Minibinder mutations against a Campylobacterota phosphomannomutase

The target is phosphomannomutase from Campylobacterota, possibly a single domain of it.

Target sequence: MIITIQDKEFDTKEITQLYPAGVIKTGYEDETTQVSLQWLDEEAKGKVEVVGYGIFIHLGENEKQTFMFDTKEDMDEEIGRIASQLQTAEQ

Starting binder sequence: NERERLREEGYKKFRELAAQFEKVNAEDPKNRAEFERLKAEALRVGDEFAERLGDPGFRLLFSALVWHAADRSPNDLIAIWRNQ

The two are predicted to dock like this:
């Protein structure tokens, strides 16, 4: 089935990963890395520099797309839209 | 200097482990032993560099790899998104 994330369409049969994550500075130059949202809430305790939040989608072996958000609230809205589409597909 | 070289080695190990975690799915039984090995290694290396550099941020950073790898390995996309 086809789902929409922002204004892009994806075939759910091609999706191999779909997950939200935070993006933080590692502490080395301008390097960043993806981190678990739960880890960010429970373990980081404000000790890391958060640069944003994202929804990450992997299509097969090598294709990746990223949707970045300035706030967790904006990301959560898009997560809700995705979840609604996926719930419909399950039916 | 030697302290900065050690710090750079810590970040290099982080990048190497992150790349290895990308190749394993924690929910795949064929990968379970490798995932557990990588988890133990990440936590040990993070602890080692935190102690040697006096920087607990390395322990925190390497634990982030383990949590993120577990989050990316869903059994069922629909079930995961329903709990959002």
């Amino acid at each position: 089935m086809i789902i929409t994330i922002q204004d892009k369409e994806f075939d759910t049969k091609e999706i191999t990963q779909l997950y939200p994550a935070g993006v933080i500075k590692t502490g080395y130059e301008d390097e960043t890395t993806q981190v678990s949202l739960q880890w960010l809430d429970e373990e980081a305790k404000g000790k890391v520099e958060v640069v944003g939040y994202g929804i990450f989608i992997h299509l097969g072996e090598n294709e990746k797309q990223t949707f970045m958000f300035d706030t967790k609230e904006d990301m959560d809205e898009e997560i809700g839209r995705i979840a609604s589409q996926l719930q419909t597909a399950e039916q | 200097n030697e302290r900065e070289r050690l710090r750079e080695e810590g970040y290099k190990k982080f990048r190497e482990l992150a790349a290895q975690f990308e190749k394993v799915n924690a929910e795949d039984p064929k990968n379970r032993a490798e995932f557990e090995r990588l988890k133990a290694e990440a936590l040990r290396v993070g602890d080692e560099f935190a102690e040697r550099l006096g920087d607990p941020g390395f322990r925190l950073l390497f634990s982030a790899l383990v949590w993120h790898a577990a989050d990316r390995s869903p059994n069922d996309l629909i079930a995961i998104w329903r709990n959002q």

All structures and binding effects described here are computed predictions, and none has been measured.

Mutant 1. Y11E, in the binder's first helix, gives a large predicted loss against the starting design. The tyrosine lies along target T26, G27 and Y28 and hydrogen bonds to the backbone of T26. With glutamate, the model cannot place the binder reliably, so there are no new contacts to interpret. A flexible, charged side chain is probably a poor substitute for a broad ring resting on this target loop.

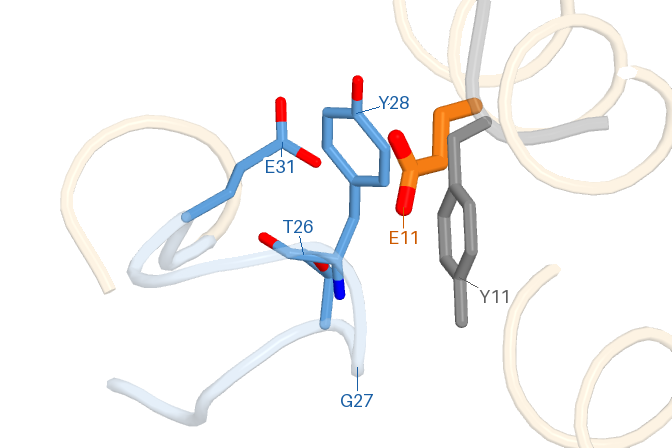
Y11E, overlaid on the earlier pose beside target T26, G27, Y28 and E31, with the old side chain gray, the new one orange and target residues blue. Dashes in these pictures mark polar contacts in a single prediction; the text goes by what most predictions agree on, which may be fewer bonds.

Mutant 2. R82K, in the fourth helix, scores about level with the starting design, which remains the running best. The arginine rests against target Q87 and forms a salt bridge with target E90. Lysine keeps the charge but only grazes Q87, and binder Q84 also leaves target I79. The salt bridge disappears at no evident cost, which suggests that it contributes little in this pose.

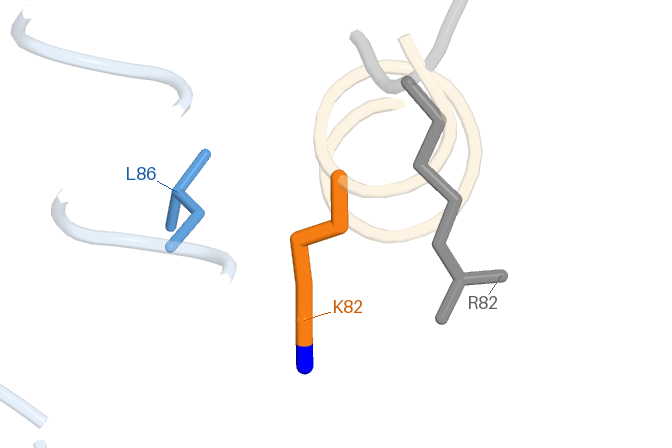
R82K near target L86, with the old binder overlaid on the new pose.

Mutant 3. L77E, also in the fourth helix, is predicted to be harmless, though no improvement, and is not kept. Leucine contacts target I15, whereas glutamate only brushes target A83. The binder shifts, gaining a backbone hydrogen bond between its I80 and target L18 and losing the one from its R7 to the backbone of target G27. The rearrangement may make up for the missing hydrophobic contact.

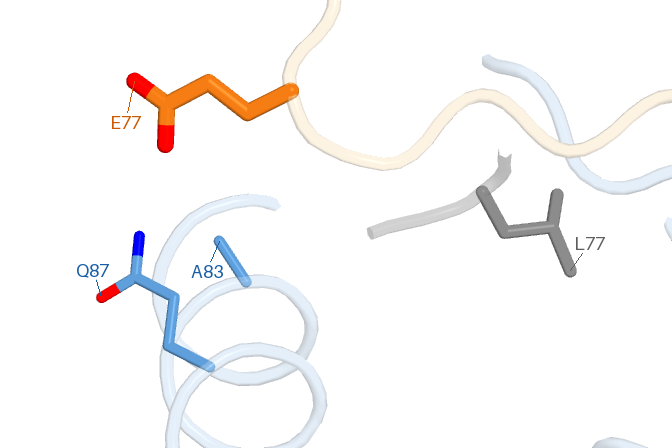
L77E near target A83 and Q87, with the old binder overlaid on the new pose.

Mutant 4. E8D, in the first helix, has no clear predicted effect. Glutamate lies against target Y28, while aspartate, one carbon shorter, hardly reaches it. Elsewhere, binder L77 loses target I15 and binder Q84 loses target I79. None of these contacts appears decisive, and the starting design is still the running best.

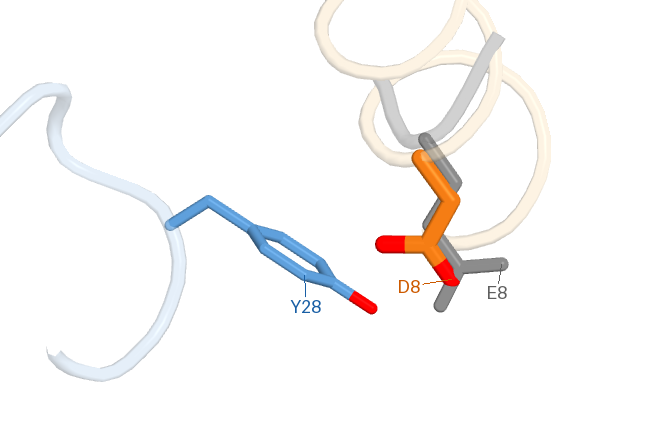
E8D beside target Y28.

Mutant 5. L61Y, in the third helix, makes the binder much less likely to bind, by the model. Leucine touches target T26, and tyrosine reaches I24 and V48 as well. However, binder R7 loses its hydrogen bond to the backbone of target G27. Touching more residues need not mean fitting better: the larger ring may crowd the target loop that the first helix also holds.

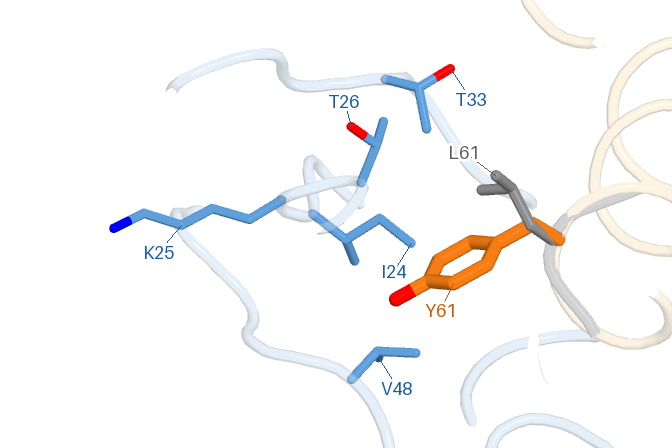
L61Y among target I24, K25, T26, T33 and V48.

Mutant 6. R72E, in the third helix, is a predicted gain and becomes the running best. Glutamate keeps the arginine's contact with target Y19 and adds a hydrogen bond to target Q17. The pose also shifts. Binder D76 now lies against Q17 and hydrogen bonds to the backbone of target L18, while binder L77 forms a backbone-to-backbone hydrogen bond with L18. In exchange, binder R7, L77 and Q84 lose their contacts with target G27, I15 and I79, respectively. The benefit may come from this new seating along the target strand, which offers backbone groups for pairing, and cannot simply be assigned to the negative charge.

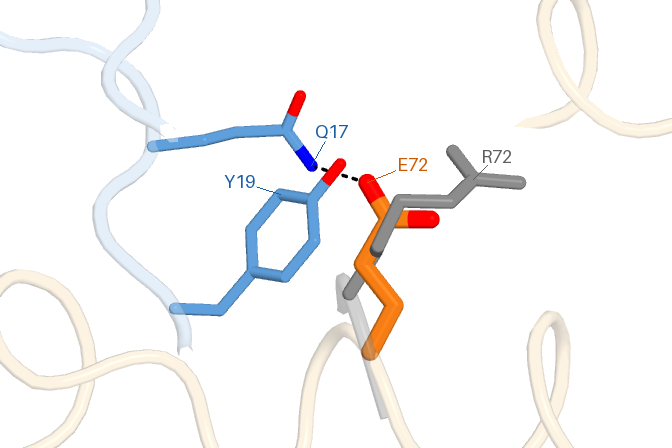
R72E beside target Q17 and Y19.

Mutant 7. A18M, in the first helix, scores much the same as the running best and is not carried forward. Alanine has no consistent contact with the target, and the longer methionine only skims target T33. Binder Y11 gains a hydrogen bond to the backbone of target T26, while binder L60 loses target E43. The position seems too peripheral for the added hydrophobic surface to matter.

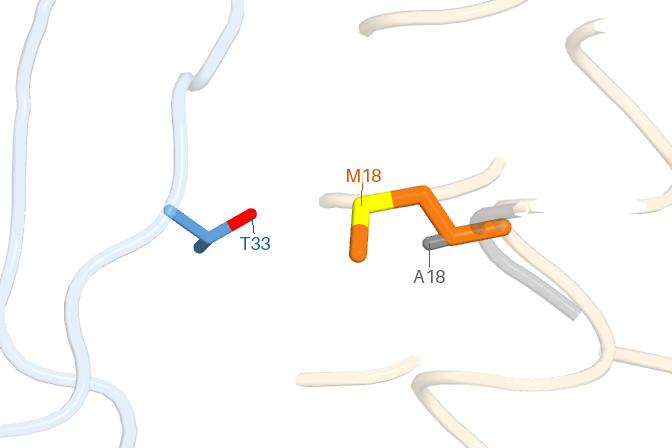
A18M beside target T33.

Mutant 8. For Y11S, in the first helix, the predicted effect is strongly negative. In the running best, the tyrosine covers target T26, G27 and Y28. Serine holds on to Y28 alone and hydrogen bonds to target E31. Binder E8 picks up Y28, but binder E72 loses both target Q17 and Y19. A small polar side chain apparently cannot replace the ring's coverage, even when it finds a hydrogen bond of its own.

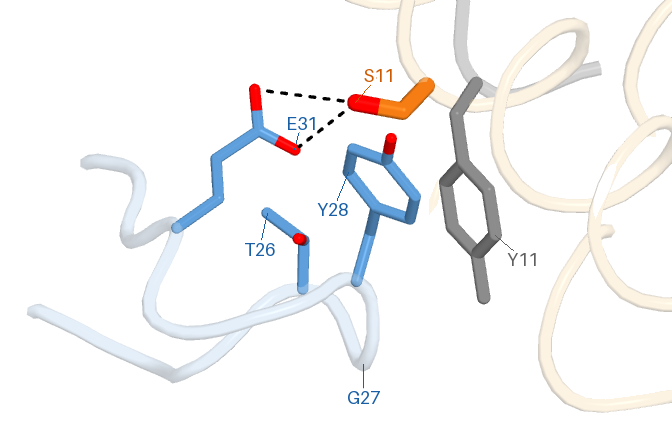
Y11S beside target T26, G27, Y28 and E31.

Mutant 9. Y11I, at the same position, scores far below the running best. Isoleucine is hydrophobic, but it too touches only target Y28, giving up the tyrosine's contacts with T26 and G27. Binder E8 gains packing and a hydrogen bond with Y28, while binder R15 stops packing against target E31 and binder L60 leaves target E43. Hydrophobicity alone seems insufficient without the tyrosine's reach and flat shape.

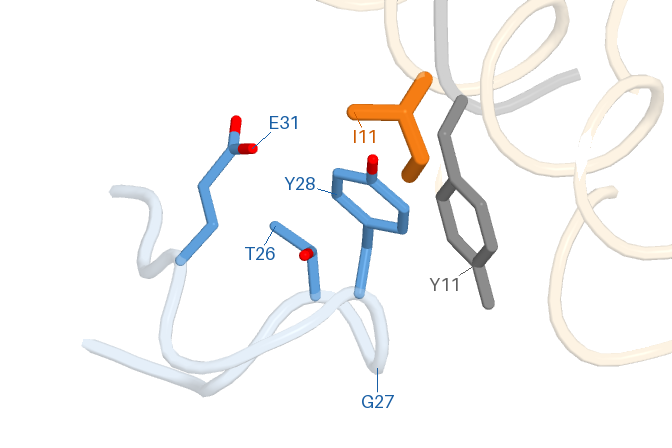
Y11I beside target T26, G27, Y28 and E31.

Mutant 10. K13Q, in the first helix, leaves the binder about as likely to bind, by the model. Neither lysine nor glutamine makes a lasting contact with the target. Removing a charge away from the interface appears to matter little, and the running best keeps its lysine.

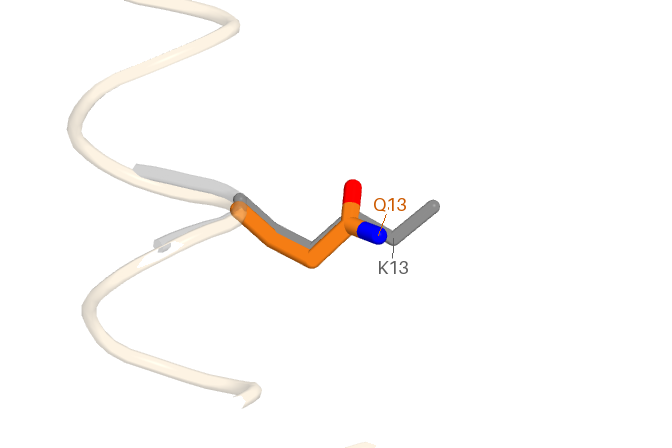
K13Q, with no target residue near enough to be drawn.

Mutant 11. A64K, in the third helix, is predicted to be harmful. Alanine sits against target W39. Lysine retains that contact, extends to target T33 and V35, and hydrogen bonds to the backbone of target Q34. Meanwhile, binder H68 loses its own hydrogen bond to Q34 and its contact with target Y19, and binder Y11 loses target T26. The long, charged side chain probably gains its contacts at its neighbours' expense, in a space better suited to a methyl group.

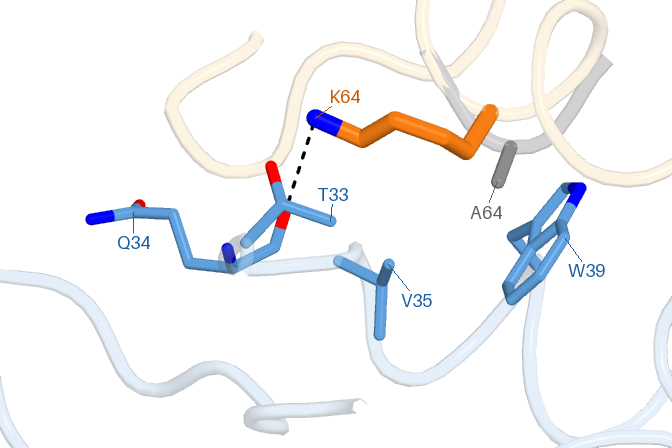
A64K among target T33, Q34, V35 and W39.

Mutant 12. Y11L, in the first helix, brings a large predicted loss. Like serine and isoleucine, leucine contacts target Y28 but misses T26 and G27. Binder E8 gains packing and a hydrogen bond with Y28, while binder L60 loses target E43 and binder I78 loses target T12. Charged, small polar and aliphatic replacements have all fared poorly here, which points to a need for a ring that spans the loop. These mutants do not separate the ring's role from that of its hydroxyl.

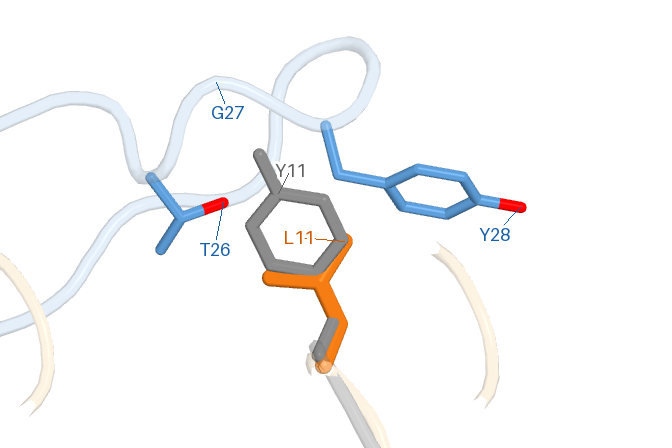
Y11L beside target T26, G27 and Y28.

Mutant 13. Q84Y, at the binder's C-terminus, scores below the running best. The glutamine has no stable target contact in this pose, whereas tyrosine settles against target P20 and I79. Those nonpolar partners should suit a ring, but binder L60 loses target E43 and binder I78 loses target T12. Anchoring the tail there may pull the rest of the binder out of place, although the contacts do not establish this.

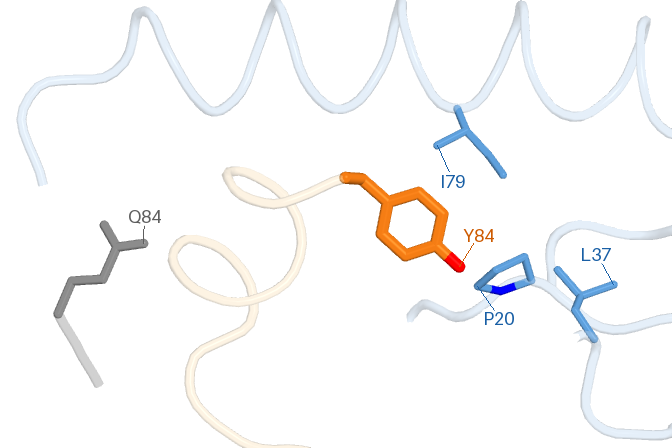
Q84Y near target P20, L37 and I79, with the old binder overlaid on the new pose.

Mutant 14. With R15I, in the first helix, the binder is less likely to bind, by the model. Arginine lies along target E31 and forms a salt bridge with it, while the short, uncharged isoleucine makes only glancing contact. Binder Y11 gains a hydrogen bond to the backbone of target G27, but binder L60 and H68 lose target E43 and Y19, respectively. Unlike the salt bridge removed by R82K, this one appears to be worth keeping.

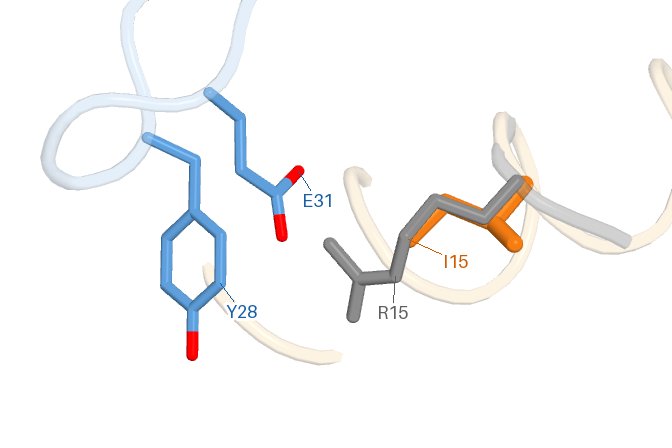
R15I beside target Y28 and E31.

Mutant 15. L60H, in the third helix, is predicted to be very harmful. Leucine nestles against W39, E43 and A44 on a target helix. Histidine keeps just a faint contact with W39. A rigid, polar ring is probably a poor match for a surface formed by a tryptophan, an alanine and the nonpolar stem of a glutamate.

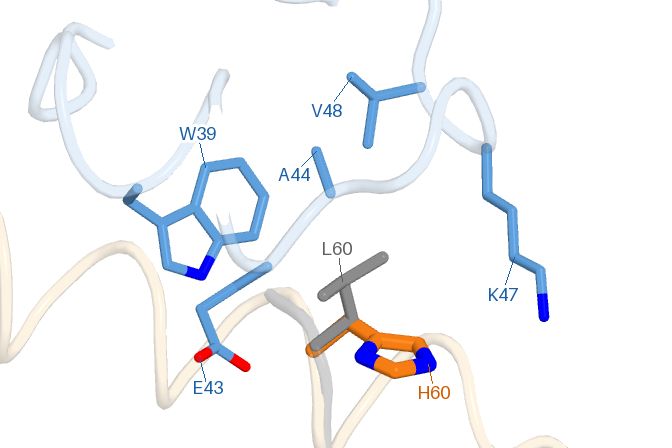
L60H among target W39, E43, A44, K47 and V48.

Mutant 16. The predicted effect of L60V, at the same position, is negative, though milder than that of histidine. Valine still contacts target W39 and now touches K47, but it lacks leucine's contacts with E43 and A44. Together, the two mutants suggest that this site rewards both a nonpolar side chain and the length of leucine.

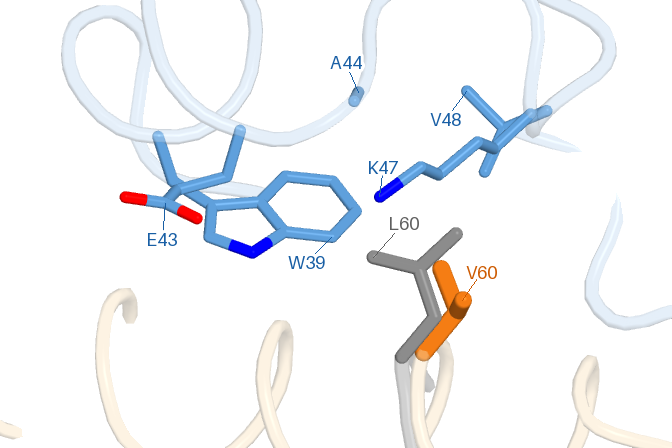
L60V among target W39, E43, A44, K47 and V48.

Mutant 17. L61F, in the third helix, scores far below the running best. Phenylalanine contacts target T26, as leucine does, and the other changes fall on the first helix. Binder E8 gains target Y28, but binder Y11 loses target G27 and binder R15 no longer packs against target E31. Tyrosine here also disturbed that helix's hold on the loop, so aromatic bulk is a likelier problem than the hydroxyl.

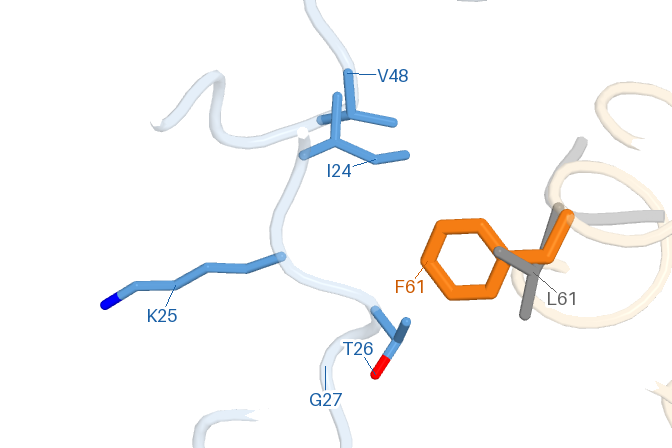
L61F among target I24, K25, T26, G27 and V48.

Mutant 18. E72K, in the third helix, is predicted to be helpful and becomes the running best. Lysine gives up the glutamate's hydrogen bond to target Q17 but stays against target Y19. In the first helix, binder R7 and Y11 recover hydrogen bonds to the backbones of target G27 and T26, respectively, and binder E8 contacts target Y28. Both glutamate and lysine outscore the original arginine, so the sign of the charge does not explain the gains. One possibility is that either lets the binder sit along the target strand better than arginine's bulky tip does, with lysine also allowing a fuller hold on the loop.

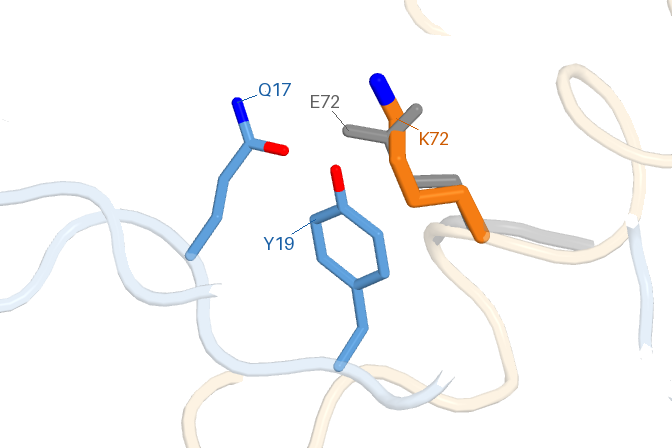
E72K beside target Q17 and Y19.

The best design overall is mutant 18. It differs from the starting design only by R72K, reached by way of glutamate, and is much more likely to bind, by the model, with a confidently predicted interface.

Final binder sequence: NERERLREEGYKKFRELAAQFEKVNAEDPKNRAEFERLKAEALRVGDEFAERLGDPGFRLLFSALVWHAADKSPNDLIAIWRNQ

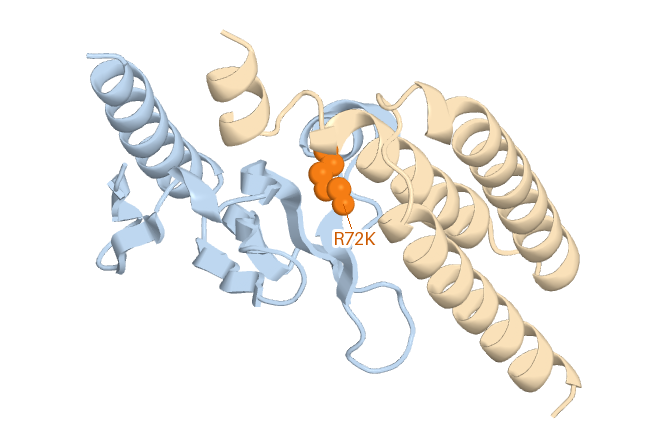
The final complex, with the target pale blue, the binder pale orange and the side chain that differs from the start shown as orange spheres.

Against the target loop from T26 to E31, the predictions favor tyrosine at binder position 11 to span T26, G27 and Y28, arginine at 15 to pair with E31, and leucine at 61 beside T26. Around target W39, they favor leucine at binder position 60 and a small alanine at 64. Binder S63, W67, H68 and D71 add packing and hydrogen bonds nearby, though none was mutated.

Along the target strand from Q17 to Y19, lysine is the best of the residues tried at binder position 72. In the final model, binder D76 and L77 hydrogen bond to the backbone of target L18, while binder L77, I78 and W81 supply hydrophobic packing. Binder positions 8, 13, 18, 77 and 82 each tolerated the one mutation tried, but 8, 77 and 82 were varied only in the earlier pose.

The predictions argue against charged, small or aliphatic replacements at binder position 11, losing the salt bridge at 15, a polar or shorter residue at 60, aromatic rings at 61, a long charged side chain at 64 and tyrosine at 84. New contacts at one position are a poor guide when they displace established ones elsewhere.